Mutating a minibinder against a DUF3558 domain-containing protein

The target is a DUF3558 domain-containing protein from Goodfellowiella coeruleoviolacea.

Target sequence: MVTFPPAGTTLDRYYKNKAQYPAFEESEVANYPAANFDITDAKHGQCSTIVGVAKDAVFIVQASAGSDDPQYSTPCTLSAKAAEIVVNNLKGDR

Starting binder sequence: SFKIKDKEITSIKENDDIYQLTVKNKNTGTTLTLTLYLIGIYKDKKKREKIFKKIAKDLAKLI

Here is the predicted structure of the unmutated complex.
Amino acid sequence: MVTFPPAGTTLDRYYKNKAQYPAFEESEVANYPAANFDITDAKHGQCSTIVGVAKDAVFIVQASAGSDDPQYSTPCTLSAKAAEIVVNNLKGDR
Amino acid sequence: SFKIKDKEITSIKENDDIYQLTVKNKNTGTTLTLTLYLIGIYKDKKKREKIFKKIAKDLAKLI
């Protein structure tokens, strides 16, 4: 999937609309509220992690592992690890 | 965009509210795409490039 949510997207919007995703799992990344979604597509090496870093600030990491990548079977682990790296970088900008 | 050994990194600014960074492993096809929805938080182009370059390097190590 290559479409991006519109500007102003919030994590709460995803939580309220979780029934619209074939798979949706609420989570945490580095103590920030988060969610993994598109977990059903994990058989195709894809998963996305959204993280709410502030009231009006979110980011999404979409992972798409190639079929030869050992992480192909665990794409949500990959997307969540990537999300943690992003959070740690954003926190360290002080 | 730039490259870090077998990794291709591209970035796109859609508008002032949306920034996207992609890291791809050219050997496996594995891709990480970061989309940041932050209104005006990184208006300084030099600060934005520095932070996202660091993020890209760290993400490239993951894949």

Every structure and every effect on binding described here comes from a computational prediction, and none has been measured.

The first mutant is Q20G/T31I. The binder's Gln20 rests on the target's Phe4, and its Thr31 forms a backbone hydrogen bond with the target's Ser64. With these mutations, the binder is expected to bind about as tightly as the reference, meaning the best design so far, which for now remains the starting one. Gly20 hardly reaches Phe4, while Ile31 keeps the hydrogen bond, probably because pairing between backbones asks little of the side chain.

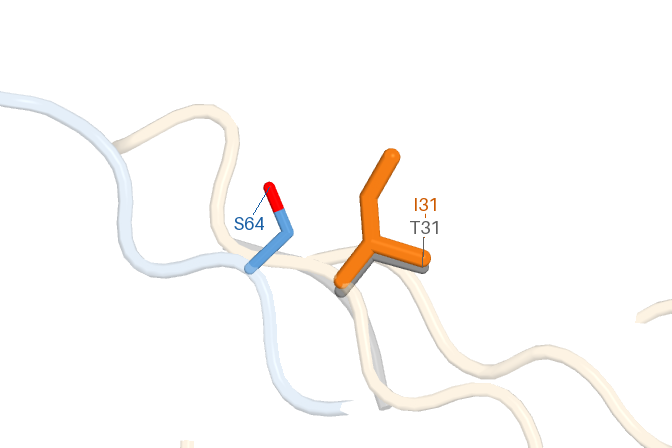
T31I beside the target's Ser64, with the old side chain in gray, the new one in orange and target residues in blue. The close-ups each come from a single predicted structure, whose polar contacts are dashed; the text counts only contacts that most of the models share.

Next comes S1Q/N25D/T33D/K54R. In the binder, Ser1 and Asn25 make no lasting contact, Thr33 pairs its backbone with the target's Gln62, and Lys54 grazes the target's Asn89. There is reason to expect that this set makes binding neither stronger nor weaker. Asp33 keeps the pairing, and Arg54 hydrogen bonds to Asn89, but that addition brings no apparent gain here.

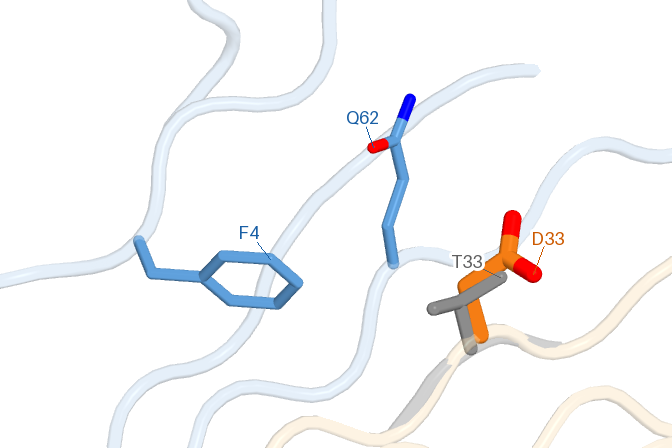
T33D with the target's Phe4 and Gln62.

K5G/T33D combines the same mutation at binder position 33 with one at Lys5, a loop residue with no stable contact. Benchmarked against the reference, this mutant ranks about equally for predicted binding. Asp33 again pairs with the target's Gln62, which suggests that the backbone does the work at this position.

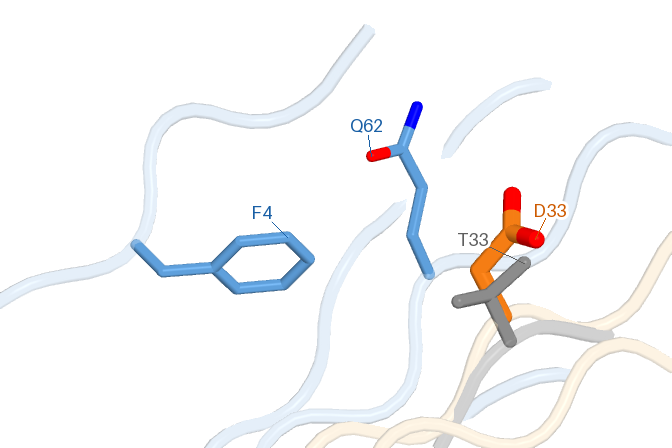
T33D near the target's Gln62 and Phe4.

K47R/I51L/K54R/L59F alters the binder's helix. Lys47 has no regular partner, Ile51 lies against the target's Asp93, Lys54 brushes Asn89, and Leu59 sits on Ala82 and Ile85 of the target's helix. The complex is likely tighter, and this mutant becomes the reference. Both arginines form salt bridges with Asp93, and Arg54 also hydrogen bonds to Asn89. Leu51 settles on the target's Asn89 and Leu90, while the binder's new Phe59 extends its reach to Val61 and Val86. Positive charge around an acid and a larger side chain on a hydrophobic patch could both help, though the credit cannot be divided.

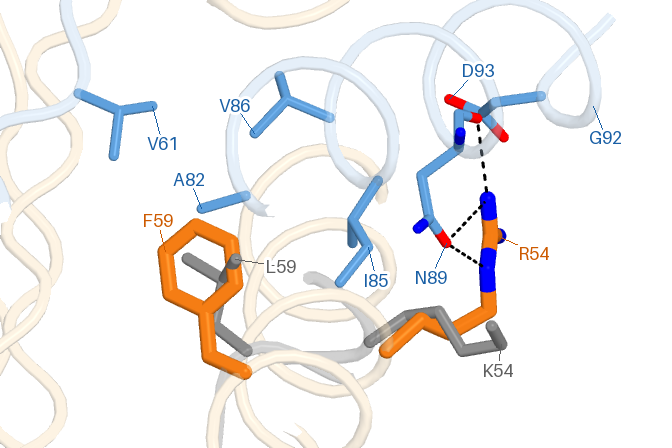
L59F and K54R with target residues including Val61, Ala82, Ile85, Val86, Asn89 and Asp93.

In D17G/L34T/K43D/L62Y, two of the replaced binder residues have steady contacts. Leu34 lies on the target's Phe59 and Val86, and Leu62 covers its Leu78, Lys81 and Ala82. The predicted verdict is reduced binding. Thr34 gives up its packing for a hydrogen bond to the backbone of the target's Ile60, and Tyr62 leaves Ala82 while picking up Ile85. A small polar residue is plausibly a poor substitute for leucine on so greasy a surface.

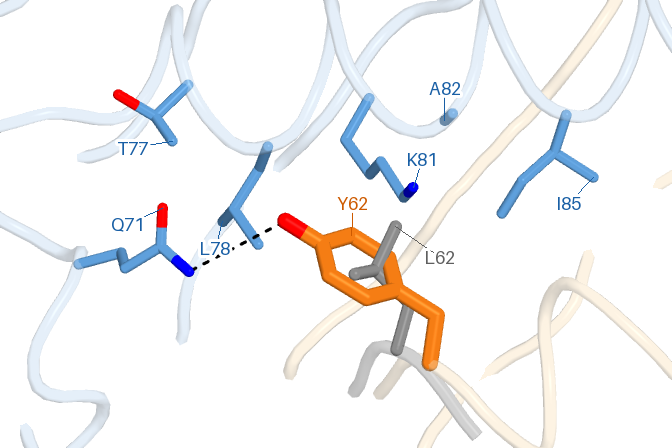
L62Y with the target's Gln71, Thr77, Leu78, Lys81, Ala82 and Ile85.

L36F/Y37D/R54Q/F59I spans the binder's strand and helix. Leu36 skims the target's Phe59, Tyr37 rests on Pro5 and Val58, Arg54 engages Asn89 and Asp93, and the binder's own Phe59 covers Val61, Ala82, Ile85 and Val86. This mutant is expected to bind less tightly. Phe36 does pack against the target's Phe59, but Asp37 trades the ring's packing for a hydrogen bond to the target's Gly8 backbone. Gln54 cannot form the salt bridge, and Ile59 misses Val61 and Val86. Together, those losses probably outweigh the gains.

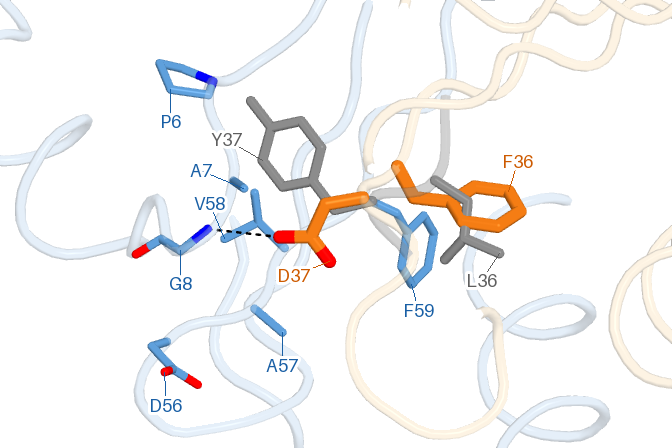
Y37D and L36F with target residues including Gly8, Val58 and Phe59.

In N15D/L32R/Y42W/K43E, the binder's Asn15 and Lys43 start without steady partners. Leu32 nestles among the target's Ala63, Leu78 and Ala82, and Tyr42 lies on Leu90 and Asp93, hydrogen bonding to the latter. There is reason to expect weaker binding. Arg32 forms a salt bridge with the target's Asp69 but leaves both alanines, and Trp42 makes no lasting contact. The binder shifts, and its Thr30 loses its hydrogen bonds. A new salt bridge apparently cannot make up for the disturbed fit.

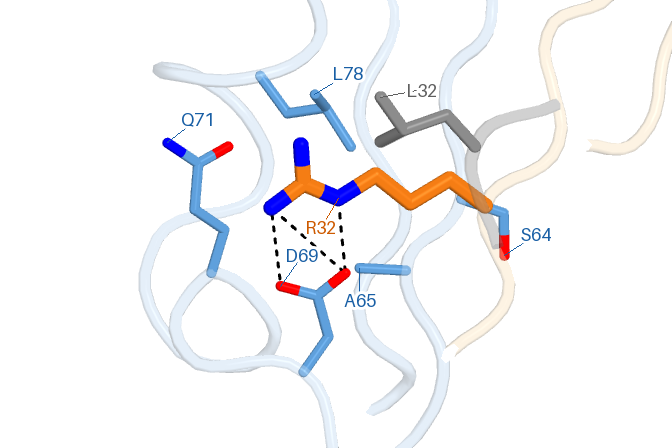
L32R with target residues including Asp69 and Leu78, the old binder laid onto the new pose.

L34I/Y37N/I55L/F59Q changes the binder's Leu34, Tyr37 and Phe59, whose partners include the target's Val86, Val58 and Val61 respectively, along with Ile55, which rests on Val86 and Asn89. Against the reference, it ranks lower for predicted binding. Leu55 keeps the same partners, and Ile34 swaps the target's Phe59 for Val61. Asn37 makes only a backbone hydrogen bond to Val58, and Gln59 contacts just Ala82. Replacing both aromatic rings with polar amides likely leaves hydrophobic surface poorly covered.

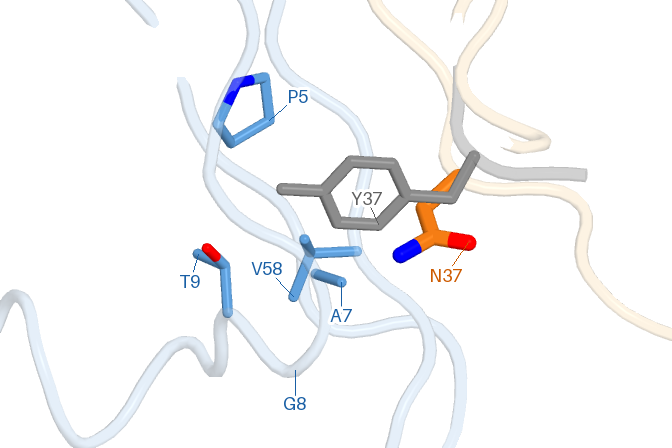
Y37N with the target's Pro5, Ala7, Gly8, Thr9 and Val58.

Next is I18S/L32F/L51M/I63F. The binder's Ile18 grazes the target's Phe4 and Pro5, Leu32 sits among Ala63, Leu78 and Ala82, Leu51 meets Asn89 and Leu90, and Ile63 touches Leu78. The complex is likely much looser. Ser18 has no contact and Met51 keeps only Leu90. Both new phenylalanines retain the old partners, yet the binder's Phe59 loses the target's Val61 and its Leu62 loses Leu78. Crowding by the rings is one possibility, although the contacts do not fully explain so large a drop.

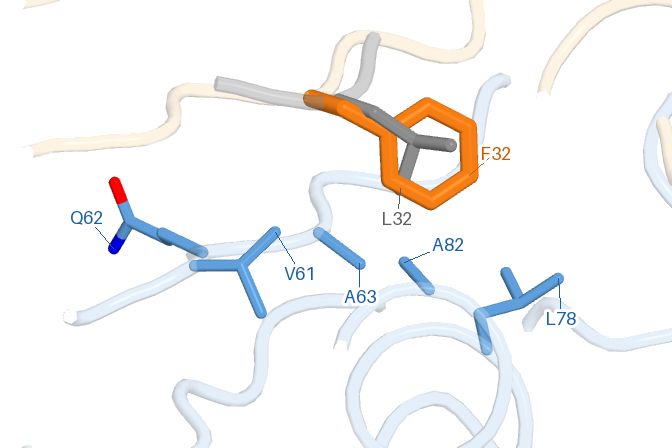
L32F with the target's Val61, Gln62, Ala63, Leu78 and Ala82.

Y37Q/R54M/I55R/L62V replaces the binder's Tyr37 on the target's Pro5 and Val58, Arg54 on Asn89 and Asp93, Ile55 on Val86 and Asn89, and Leu62 on Leu78, Lys81 and Ala82. The predicted verdict is greatly reduced binding. Gln37 only skims the surface, Met54 has no stable contact, and the shorter Val62 misses Ala82. Arg55 keeps its neighbors but brings a charge near hydrophobic Val86. With the binder's Leu51 also losing its packing, both strand and helix seem to lose their grip.

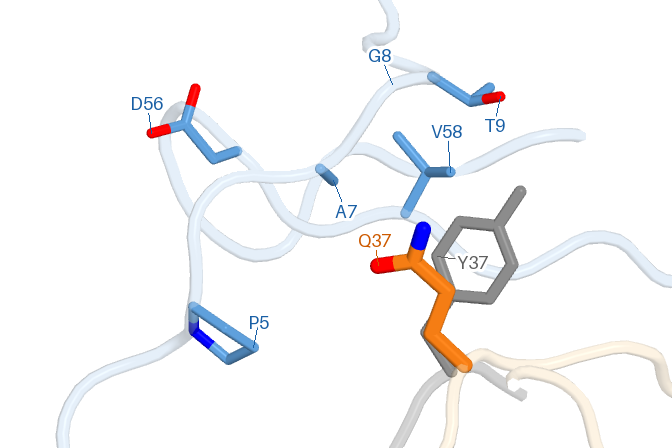
Y37Q with target residues including Pro5, Ala7, Gly8, Asp56 and Val58.

I39K/I63Q changes two loop residues of the binder. Ile39 makes only glancing contact with the target's Val53 and Ala57, and Ile63 leans on Leu78. With this pair, the binder is expected to bind more tightly, and the mutant becomes the reference. Lys39 lies against the target's Asp56 and forms a salt bridge with it, while Gln63 leaves Leu78 and merely brushes Gln71. The binder's Leu38 also gains the target's Leu90, and its Leu62 regains Ile85. Turning an underused hydrophobic residue into a charge partner is an appealing explanation, though neither mutation is tested alone.

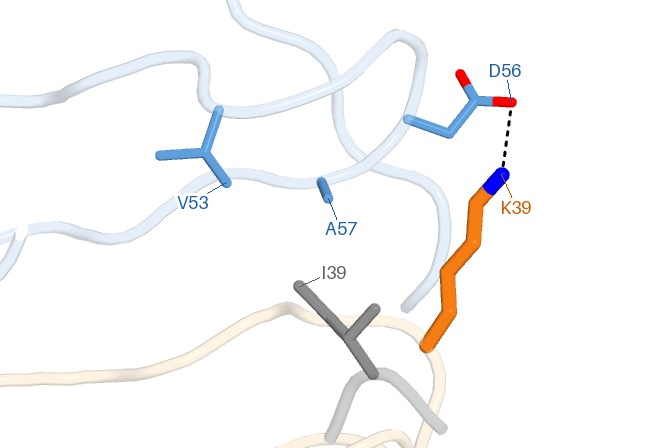
I39K with the target's Val53, Asp56 and Ala57.

In T30L/T31L/L38I/D58V, the binder's Thr30 starts out hydrogen bonded to the target's Gly66 backbone and Asp69, and Thr31 paired with Ser64. Leu38 touches the target's Ala57 and Leu90, while Asp58 rests on Ile85 and hydrogen bonds to Asn89. There is reason to expect much weaker binding. Leu31 and Ile38 keep the old contacts, but Leu30 and Val58 in the binder offer only packing. Their side chains cannot supply the lost hydrogen bonds, so these sites probably need polar groups.

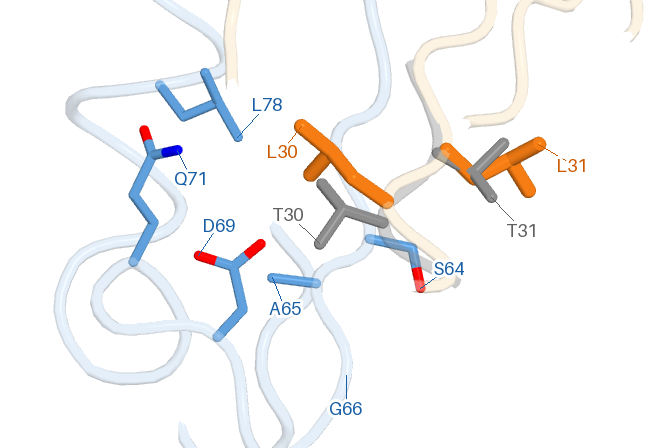
T30L and T31L with target residues including Ser64, Ala65, Gly66, Asp69 and Leu78.

L32Y/T35E/Y37F/R47A involves the binder's Leu32 in its hydrophobic site, Thr35 on the target's Phe4 and paired with Ile60, Tyr37 on Pro5, Val58 and Ile60, and Arg47 on Asp93. It ranks far below the reference for predicted binding. Tyr32 keeps its neighbors, Glu35 holds the pairing but leaves Phe4, Phe37 moves from Pro5 to Phe4, and Ala47 loses the salt bridge. The binder's Glu14, Ile18 and Gln20 also come off Phe4, suggesting that a poorer hold on the target's N-terminal loop contributes.

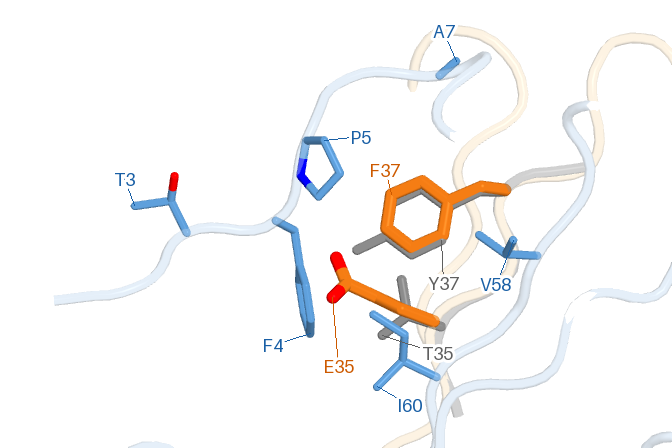
Y37F and T35E with the target's Thr3, Phe4, Pro5, Ala7, Val58 and Ile60.

L38D/L62Q replaces two binder leucines, one on the target's Ala57 and Leu90 and the other on Leu78, Lys81, Ala82 and Ile85. The complex is likely far looser. Asp38 loses Leu90 and ends up against the target's Asp56, a like charge. Gln62 in the binder keeps only Lys81 and Ile85, and the binder's Leu32 also slips off Leu78. Either substitution could be costly, since each puts a polar group where a leucine covered hydrophobic surface.

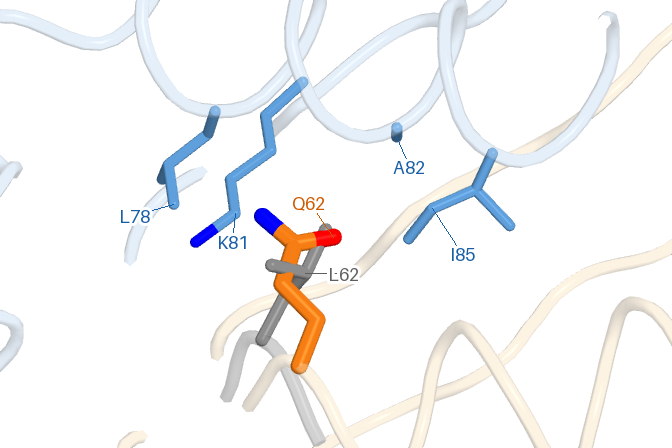
L62Q with the target's Leu78, Lys81, Ala82 and Ile85.

Q20S/K39D/Y42R/L51I changes the binder's Gln20 on the target's Phe4, Lys39 on Asp56, Tyr42 on Leu90 and Asp93, and Leu51 on Asn89 and Leu90. The predicted verdict is reduced binding. Ser20, Asp39 and Arg42 have no stable contacts, Ile51 returns to Asp93, and the binder's Arg54 loses its salt bridge. Reversing the charge at position 39 plausibly turns attraction to Asp56 into repulsion, adding to the losses around Asp93.

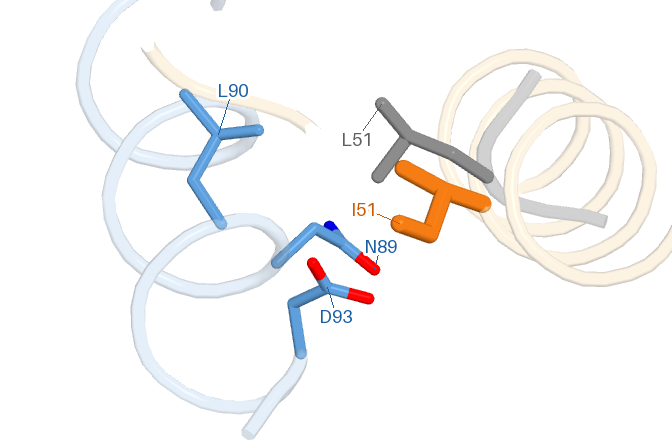
L51I with the target's Asn89, Leu90 and Asp93.

In L36V/L38I/Y42K/I55V, the binder's Leu36 begins in light contact with the target's Val58 and Phe59. Leu38 and Tyr42 share the target's Leu90, and Ile55 lies on Val86 and Asn89. This mutant is expected to bind much less tightly. Val36 changes little, but Ile38 and Lys42 make no lasting contact, and Val55 loses Val86. Since Ile38 keeps its contacts in T30L/T31L/L38I/D58V, its detachment here probably depends on the neighboring mutations.

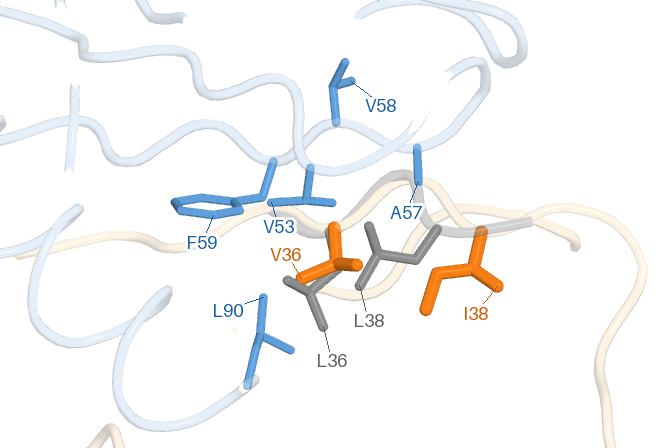
L38I and L36V with the target's Val53, Ala57, Val58, Phe59 and Leu90.

T33Y/R54Y/D58M/L62F replaces the binder's Thr33, paired with the target's Gln62, and three helix residues. Arg54 and Asp58 both hydrogen bond to the target's Asn89, Arg54 also bridges to Asp93, and Leu62 spans Leu78 to Ile85. There is reason to expect far weaker binding. Tyr33 keeps its pairing and adds the target's Val2, but Tyr54 and Met58 retain only packing, and Phe62 misses Leu78 and Ala82. Extra bulk seems a poor exchange for the polar network and leucine's fit.

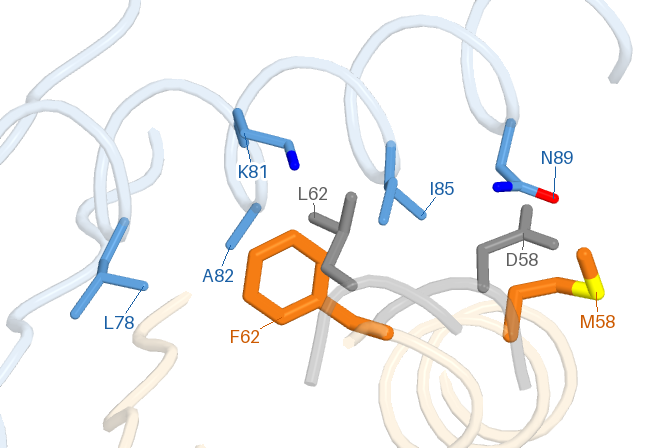
L62F and D58M with the target's Leu78, Lys81, Ala82, Ile85 and Asn89, the old binder laid onto the new pose.

E14R/L32H/Y37F/L51F alters the binder's Glu14 on the target's Phe4, Leu32 on Ala63, Leu78 and Ala82, Tyr37 on Pro5, Val58 and Ile60, and Leu51 on Asn89 and Leu90. It ranks far lower than the reference for predicted binding. Phe51 adds the target's Val86, but Arg14 loses contact and His32 keeps only Leu78. The binder shifts, with Phe37 packing on Phe4 and pairing its backbone with Ile60 in place of Val58. That change suggests the strands no longer line up as before.

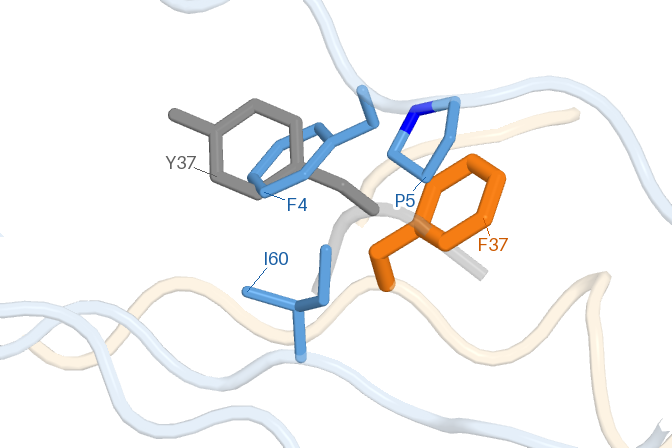
Y37F with the target's Phe4, Pro5 and Ile60, the old binder laid onto the new pose.

In E14Q/T33D/L38R/D44S, the binder's Glu14 starts on the target's Phe4, Thr33 paired with Gln62, Leu38 on Ala57 and Leu90, and Asp44 without a regular partner. The complex is likely looser. Gln14 and Asp33 preserve the old contacts, whereas Arg38 leaves Leu90 and the neighboring Lys39 stops packing on the target's Asp56. Because T33D is tolerated in earlier mutants, the loss of leucine at position 38 is the leading suspect.

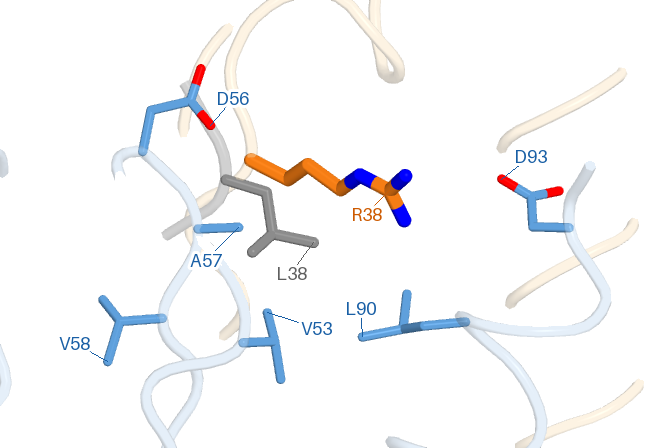
L38R with target residues including Asp56, Ala57, Leu90 and Asp93.

The best design overall carries I39K/K47R/I51L/K54R/L59F/I63Q. It is predicted to bind far better than the starting binder, and its interface is modelled with confidence.

Final binder sequence: SFKIKDKEITSIKENDDIYQLTVKNKNTGTTLTLTLYLKGIYKDKKRREKLFKRIAKDFAKLQ

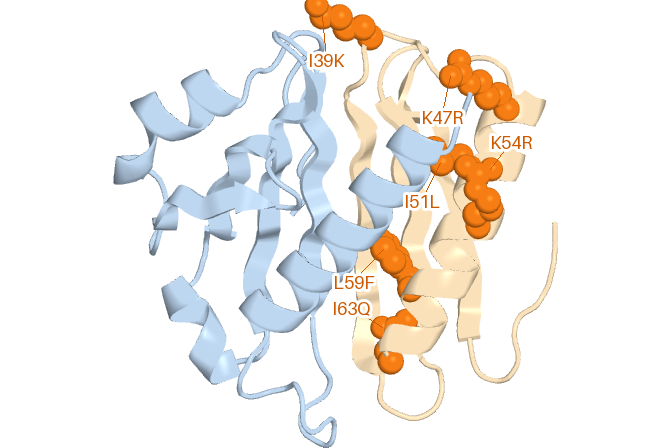
The whole final complex, with the target in pale blue, the binder in pale orange and the side chains that differ from the start as orange spheres.

The predictions favor a binder that pairs a strand with the target's Val58 to Ser64 and lays a helix along its Leu78 to Leu90. Since the mutations come in groups, preferences at single positions are inferences. On the binder's strand, positions 31 and 33 work through the backbone and tolerate some change. The other contacts look more particular: Thr30 for hydrogen bonds to the target's Gly66 and Asp69, Leu32 and Leu34 for hydrophobic packing, and Thr35 and Tyr37 for the surface around the target's Phe4, Pro5 and Val58.

Elsewhere in the binder, the predictions favor Leu38, Tyr42 and Leu51 around the target's Leu90, Ile55 and Phe59 over its Val86, and Leu62 against its Leu78 and Ala82. Around this core, they favor Lys39 facing the target's Asp56, Arg47 and Arg54 facing Asp93, and Asp58 hydrogen bonding to Asn89. They argue against polar or charged residues at the hydrophobic positions, rings in place of the binder's Leu32 or Leu62, any of the tested replacements for its Tyr37, and trading its hydrogen bonds and salt bridges for hydrophobic bulk.